Minibinder design against D-alanine–D-alanine ligase

The target was bacterial D-alanine–D-alanine ligase, which makes a dipeptide needed for the cell wall. The site comprised a loop running from L138 to S145, a helical stretch from Y158 to Y173, and the strand residue Y117.

Target sequence: MDFPVIVKPCCGDSSVGVCIAHNQQEYKAALMEAFSYENQVVVEQFITGREFSVAVVDGKAYPVVEIAPLEGFYDYKNKYSAGSCVETCPADLSASLTKEMQMYAEKGYEALNLQAYARLDFLMEEDGSMYCLEANTLPGMTPTSLIPQEARVIGMNYPQLCEKLIEVSLKKYQ

Starting binder: GPDEDKPIVTLRAEDGLLIIEKDGKEVVLQVGESEDADPAEYRAMVQAVKESLLAANYRIRLLDEELQ

Predicted starting complex, target first:
């Protein structure tokens, strides 16, 4: 079994009896806790790590943005506590991790037959393992949105980005 | 040269989207995550789009008063 895992009572939609187990000893304890509430228990992989966003525009990855909670930790059960986020572009990643994530973003864009531009969201674990969480083909595009932040890193101001996005979007009809 | 020779694009607003139409083709940009997007950010996006199109040598037809 690959840790960490989430152990929870089968029919609960609350946080009651929900445990995260990081090893075999914690797993056994988590099972006992969940079984104290119900006679059926769900075990699933718990993926933790740093969250990132990568724009892919006309098949080309932009700089990486990191999205982190203001408190500096992830709370699986309380998404309202993570409502205040810090967005850092370029993300604080090594050049090799940055290039690897950008490569996965470009491959995901191609594999999903995406057109024009998209935002691909990633999770990276402490060991550098990367997971693409979703692709968004109509991301927000106000001046404070993620893609405009990425564009500024490569010297592209907001009007220049808008022109680029219009250009690549019109190409999909050719 | 006279401005009459420049191609025309049409801008319209639709449910949090800014739609650019040219020759029966549409480019869709999302103005915000919801209808309650900050009006100042919306206007900044509209202005940037208008500037981009003018720089690309288009004439712009506006279909909605909010795009003025």
């Amino acid at each position: 079994m690959d840790f960490p895992v989430i152990v929870k009572p089968c029919c609960g939609d609350s946080s009651v009896g929900v445990c995260i187990a990081h090893n075999q000893q914690e797993y056994k304890a988590a099972l006992m806790e969940a079984f104290s509430y119900e006679n059926q228990v769900v075990v699933e992989q718990f993926i933790t790590g740093r969250e990132f966003s990568v724009a892919v525009v006309d098949g080309k990855a932009y700089p990486v943005v990191e999205i982190a909670p203001l408190e500096g930790f992830y709370d699986y059960k309380n998404k309202y506590s993570a409502g205040s986020c810090v967005e850092t572009c370029p993300a604080d990643l090594s050049a090799s991790l940055t290039k690897e994530m950008q490569m996965y973003a470009e491959k995901g864009y191609e594999a999903l037959n995406l057109q024009a531009y998209a935002r691909l969201d990633f999770l990276m674990e402490e060991d550098g393992s990367m997971y693409c969480l979703e692709a968004n083909t109509l991301p927000g595009m106000t001046p404070t949105s993620l893609i405009p932040q990425e564009a500024r890193v490569i010297g592209m101001n907001y009007p220049q980005l808008c022109e680029k996005l219009i250009e690549v979007s019109l190409k999909k009809y050719q | 040269g006279p401005d009459e020779d420049k191609p025309i694009v049409t801008l319209r607003a639709e449910d949090g989207l800014l739609i650019i139409e040219k020759d029966g083709k549409e480019v869709v940009l999302q103005v915000g995550e919801s209808e309650d997007a900050d009006p100042a950010e919306y206007r900044a996006m509209v202005q940037a789009v208008k500037e981009s199109l003018l720089a690309a040598n288009y004439r712009i037809r506006l279909l909605d008063e909010e795009l003025q």

The 68-residue binder met this site mainly through its third strand and first helix. Below, residues numbered above 100 are the target's and the rest are the binder's. All structures and binding outcomes were computed, and none was measured in an assay. Each candidate was built on and compared with the reference, meaning the best design up to that point.

Candidate 1. A44T and S52V changed two helix residues. A44 had rested on P143, while S52 had touched E163 and hydrogen-bonded to the P159 backbone. Predicted binding rose sharply, and both changes entered the reference. T44 reached Y158 as well as P143, V52 kept the E163 contact without the hydrogen bond, and E33 bonded to the G140 backbone. Slightly larger, branched side chains may have filled the interface better, though neither change was tested alone.

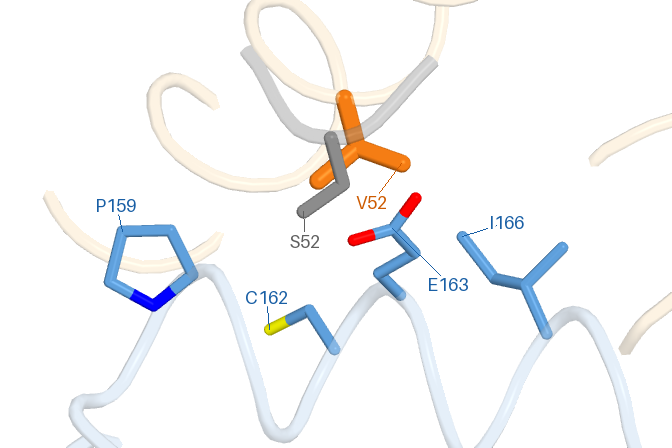
S52V beside P159, C162, E163 and I166, with the old side chain gray, the new one orange and target residues blue. The close-ups each come from a single predicted structure, whose polar contacts are dashed; the text goes by what most predictions agree on, which may be fewer bonds.

Candidate 2. E41D shortened a helix residue that had lain against T142, P143 and T144 and hydrogen-bonded to both threonines. The change produced a gain in predicted binding and was carried forward. D41 touched only T142, but L29 now met L165, V49 met I166, and E26 made a backbone hydrogen bond to K172. Several other contacts were lost, so the gain perhaps reflected better overall seating.

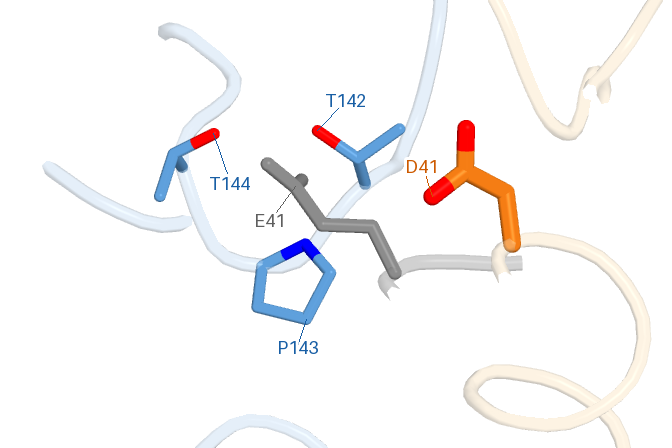
E41D with target T142, P143 and T144.

Candidate 3. E26D altered a strand residue that had made backbone hydrogen bonds to K172 and Y173. Modelled affinity was neither gained nor lost, and the reference stood. D26 kept the Y173 bond alone, and K22 picked up L170. An interaction made through the backbone probably depended little on side-chain length.

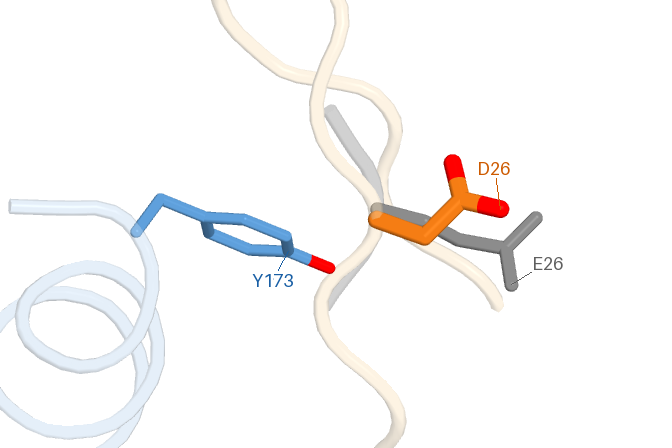
E26D with target Y173.

Candidate 4. V28W and D41N replaced a strand residue on L138 and the helix residue on T142. The predicted consequence was weaker binding. W28 added a backbone hydrogen bond to Y117 and N41 reached P143 and T144, but V49 left I166 and E51 left P159. Gains near the target loop may have come at the expense of packing between the helices.

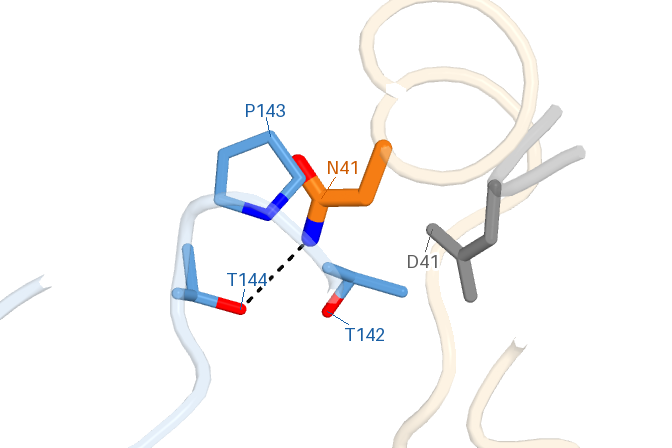
D41N with target T142, P143 and T144.

Candidate 5. I20L, V27I and L29Q changed three strand residues. I20 had touched I166, V27 had touched I166, S169 and L170, and L29 had touched L165. The set appeared to hurt predicted binding. L20 and I27 traded I166 for Y173, Q29 touched I166 and hydrogen-bonded to Y117, and Q30 lost its backbone bond to M141. The strands seemed to have slid toward the end of the target helix, loosening their hold on the loop.

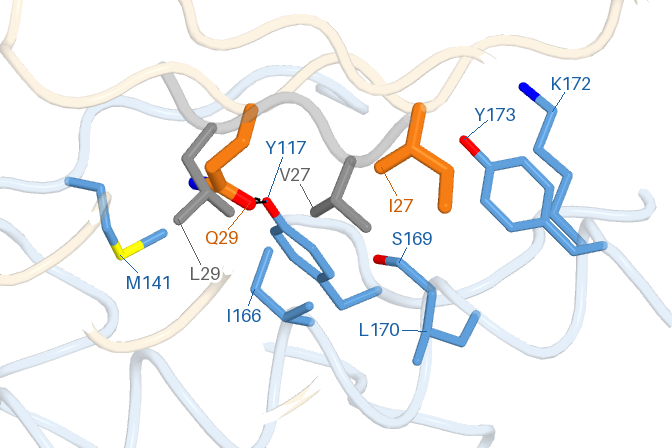
V27I and L29Q among target Y117, M141, I166, S169, L170, K172 and Y173.

Candidate 6. Q30W, E51I and V52L were made together. Q30 had lain along L138, P139 and G140 and paired its backbone with M141. E51 and V52 had both touched P159, with V52 also on E163. Predicted binding dropped steeply. No reliable bound arrangement emerged, so crowding by the larger tryptophan or leucine was only a guess.

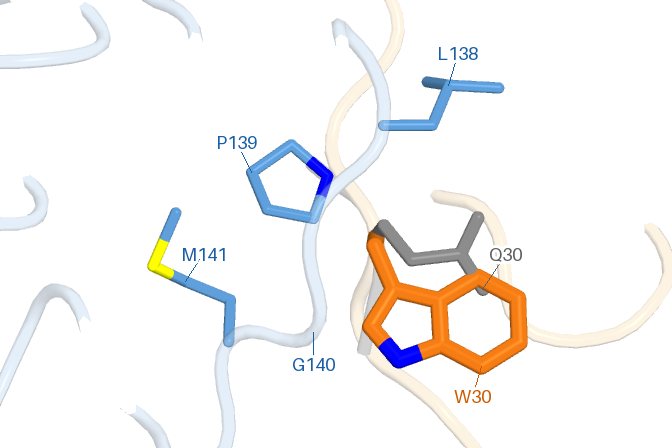
Q30W with target L138, P139, G140 and M141.

Candidate 7. Q30H and E51M again replaced the residues on the L138–M141 loop and on P159. They produced a loss in computed binding. H30 kept the glutamine's contacts and added a hydrogen bond to the L138 backbone, M51 stayed on P159, and E26 lost its K172 bond. These small differences did not explain the result.

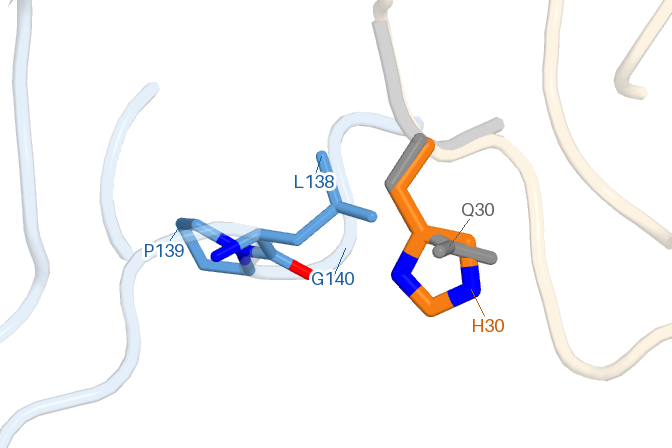
Q30H with target L138, P139 and G140.

Candidate 8. Q47K added a positive charge at a helix position with no consistent target contact. Predicted affinity was essentially unchanged, and the change was not kept. K47 found no partner either, which probably explained the tolerance.

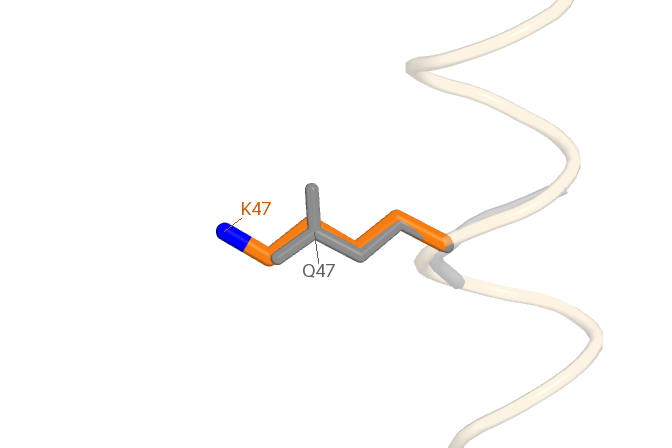
Q47K, with no target residue near enough to be drawn.

Candidate 9. M45F put an aromatic ring in place of the helix methionine that had rested on M141. Modelled binding was greatly weakened. F45 touched M141, Y158 and C162, while L29 moved from L165 to Y117 and Q30 left P139. The rigid ring probably displaced the neighboring strand where flexible methionine had fitted, despite making more contacts.

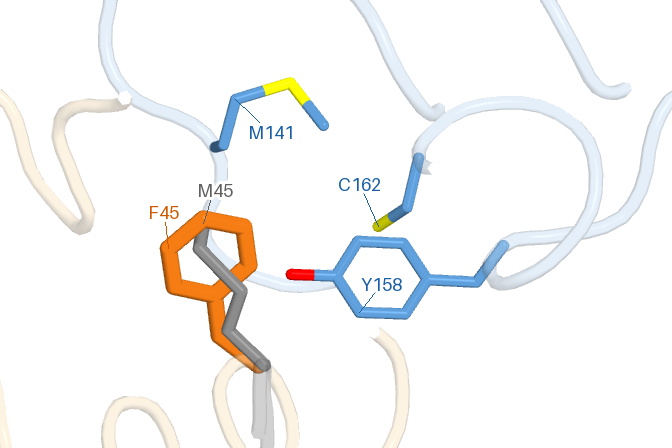
M45F with target M141, Y158 and C162.

Candidate 10. K25T shortened the strand residue lying against Y173. This seemed to hurt predicted binding. T25 still touched Y173, although the adjacent E26 lost its K172 bond. Lysine's long aliphatic stem may have covered the tyrosine ring better.

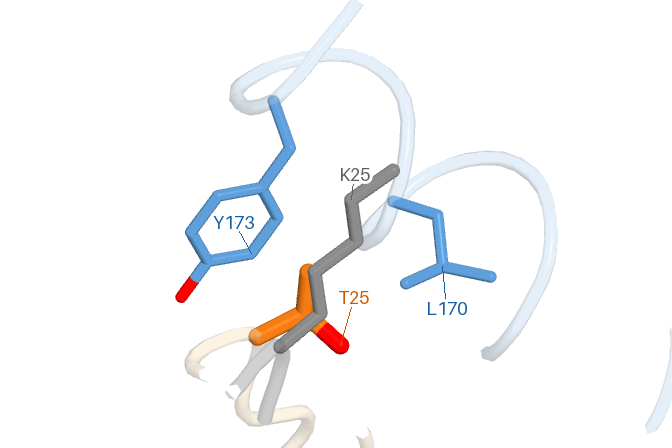
K25T with target L170 and Y173.

Candidate 11. M45A, A48V and V52F reshaped the helix face that had met M141 (through M45), Y158 and P159 (through A48), and P159 and E163 (through V52). Predicted binding fell heavily, and the model could not place the binder with confidence. Removing bulk at one position while adding it at two others plausibly spoiled the fit.

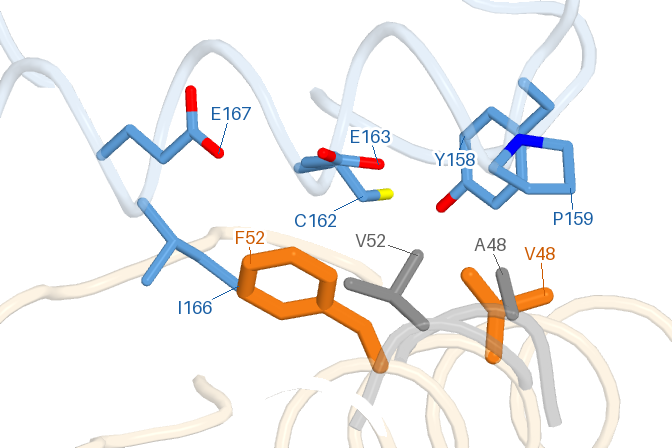
A48V and V52F with target Y158, P159, C162, E163, I166 and E167.

Candidate 12. A48F alone enlarged the alanine facing Y158 and P159. It produced a large loss in predicted binding, with no dependable model of the complex. The helices probably approached too closely here to admit a ring.

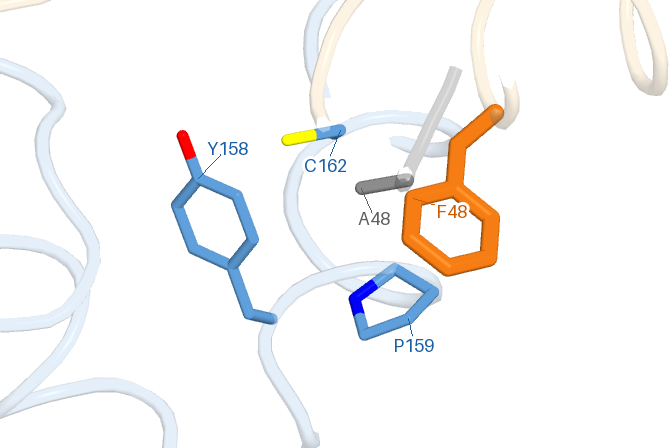
A48F with target Y158, P159 and C162.

Candidate 13. I20D, E26A and E51Q altered the residues that had touched I166, bonded to K172 and Y173, and touched P159, respectively. Much of the computed affinity was lost. D20 and Q51 made no lasting target contact, and A26 kept only the Y173 bond. Placing a charge beside hydrophobic I166 was a likely cost, though it was not isolated.

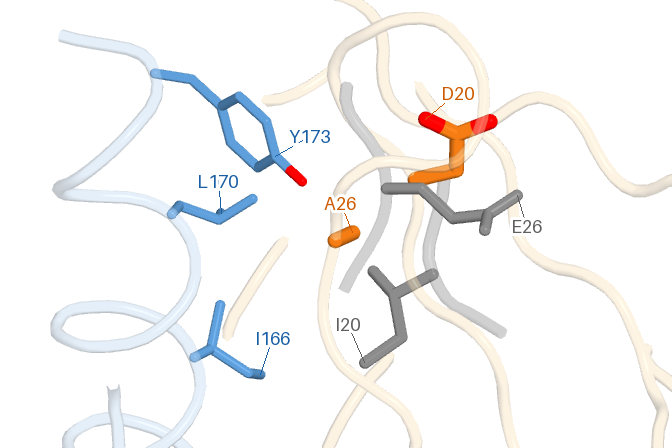
E26A and I20D with target I166, L170 and Y173.

Candidate 14. K6L, Q30R and A56K came together. K6, in a loop, and A56, in the helix, had made no regular target contact, whereas Q30 had lined L138 to M141. Predicted binding strengthened, and all three changes joined the reference. L6 stayed clear of the target, R30 kept the loop contacts and added a hydrogen bond to the L138 backbone, and K56 formed a salt bridge with E163. The bridge was a plausible contributor, especially as H30 had made the same L138 bond in a poorer candidate, but no variant separated the changes.

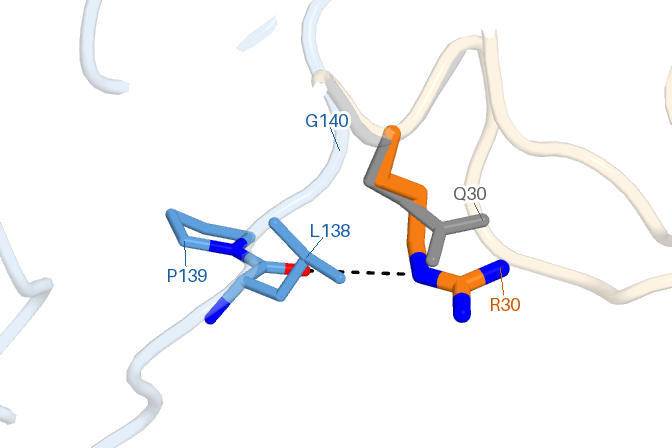
Q30R with target L138, P139 and G140.

Candidate 15. V31P replaced a loop residue whose backbone had hydrogen-bonded to that of T142. The change looked neutral for predicted binding and was left out. P31, which has no amide hydrogen, lost the bond and only grazed M141 and T142. New contacts from K25 to L170 and from L29 to Y117 may have compensated.

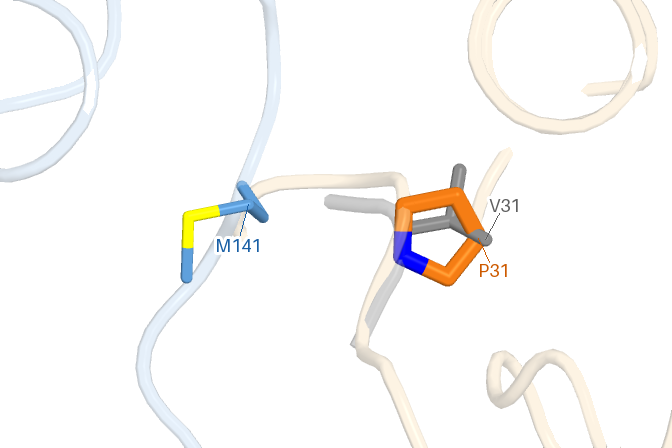
V31P with target M141.

Candidate 16. E26L, A48E and E51M changed the residue bonded to K172 and Y173, the alanine on Y158 and P159, and the glutamate on P159. Predicted binding dropped sharply. L26 kept only the Y173 bond and E48 stayed on Y158 and P159, while M51 left P159 and V49 left I166. The larger, charged E48 may have pried the helices apart, consistent with the A48F result.

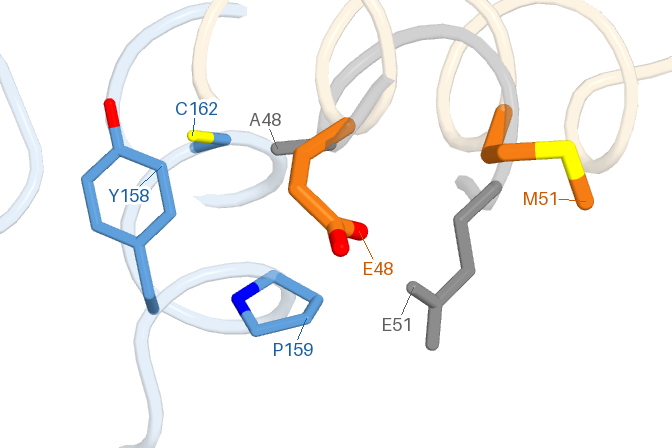
A48E and E51M with target Y158, P159 and C162.

Candidate 17. R30L and M45F replaced the arginine along L138 to M141 and the methionine on M141. The pair produced a large loss in modelled binding, and the binder shifted position. L30 touched Y117 and M141 but made neither of the arginine's hydrogen bonds, F45 met M141 and T142, and V28 took over I166 and S169 from V27. Since M45F had been very costly alone, the leucine's share was unclear.

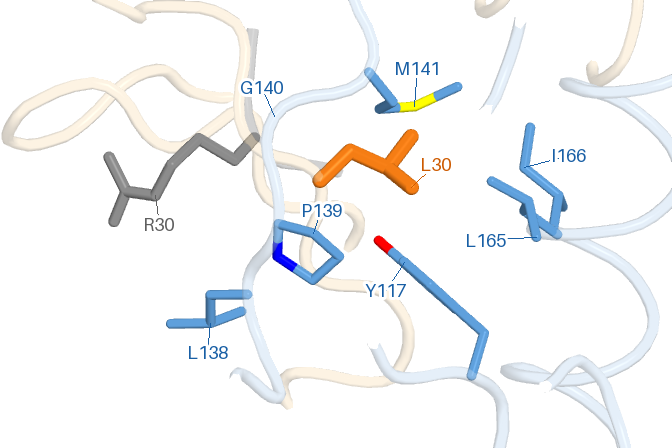
R30L among target Y117, L138, P139, G140, M141, L165 and I166.

Candidate 14 was the best design overall, carrying K6L, Q30R, E41D, A44T, S52V and A56K. Its interface was modelled with confidence, and its predicted binding was far better than that of the starting binder.

Final binder: GPDEDLPIVTLRAEDGLLIIEKDGKEVVLRVGESEDADPADYRTMVQAVKEVLLAKNYRIRLLDEELQ

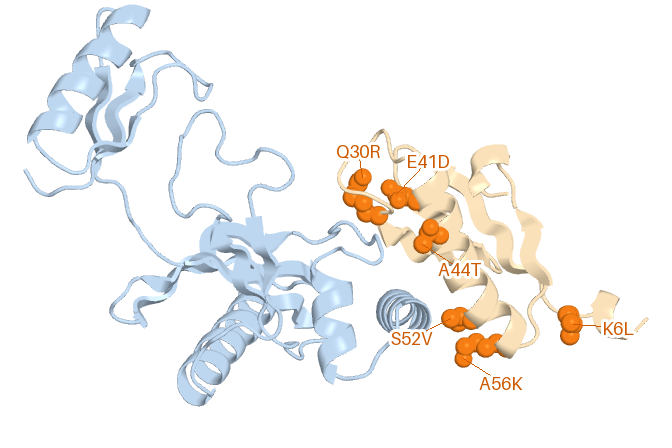
The final complex, with the target pale blue, the binder pale orange and side chains that differ from the start as orange spheres.

The predictions favored a binder that held both the target's loop and its helix. On the strand side, this meant aliphatic I20 and V27 against I166, a long side chain at 25 over Y173, and glutamine or arginine at 30 with its backbone paired to M141. On the binder's helix, they favored a short aspartate at 41, flexible methionine at 45 against M141, and alanine at 48 against Y158 and P159. Compact threonine at 44, valine at 52 and a lysine at 56 opposite E163 were also favored, though only in combination with other changes. Positions 26, 31 and 47 each tolerated the one substitution tried there alone. The clearest things to avoid were aromatic rings at 45 and 48. Larger residues at 52, a charge at 20 and replacements of E51 also fared poorly, but were never tested singly.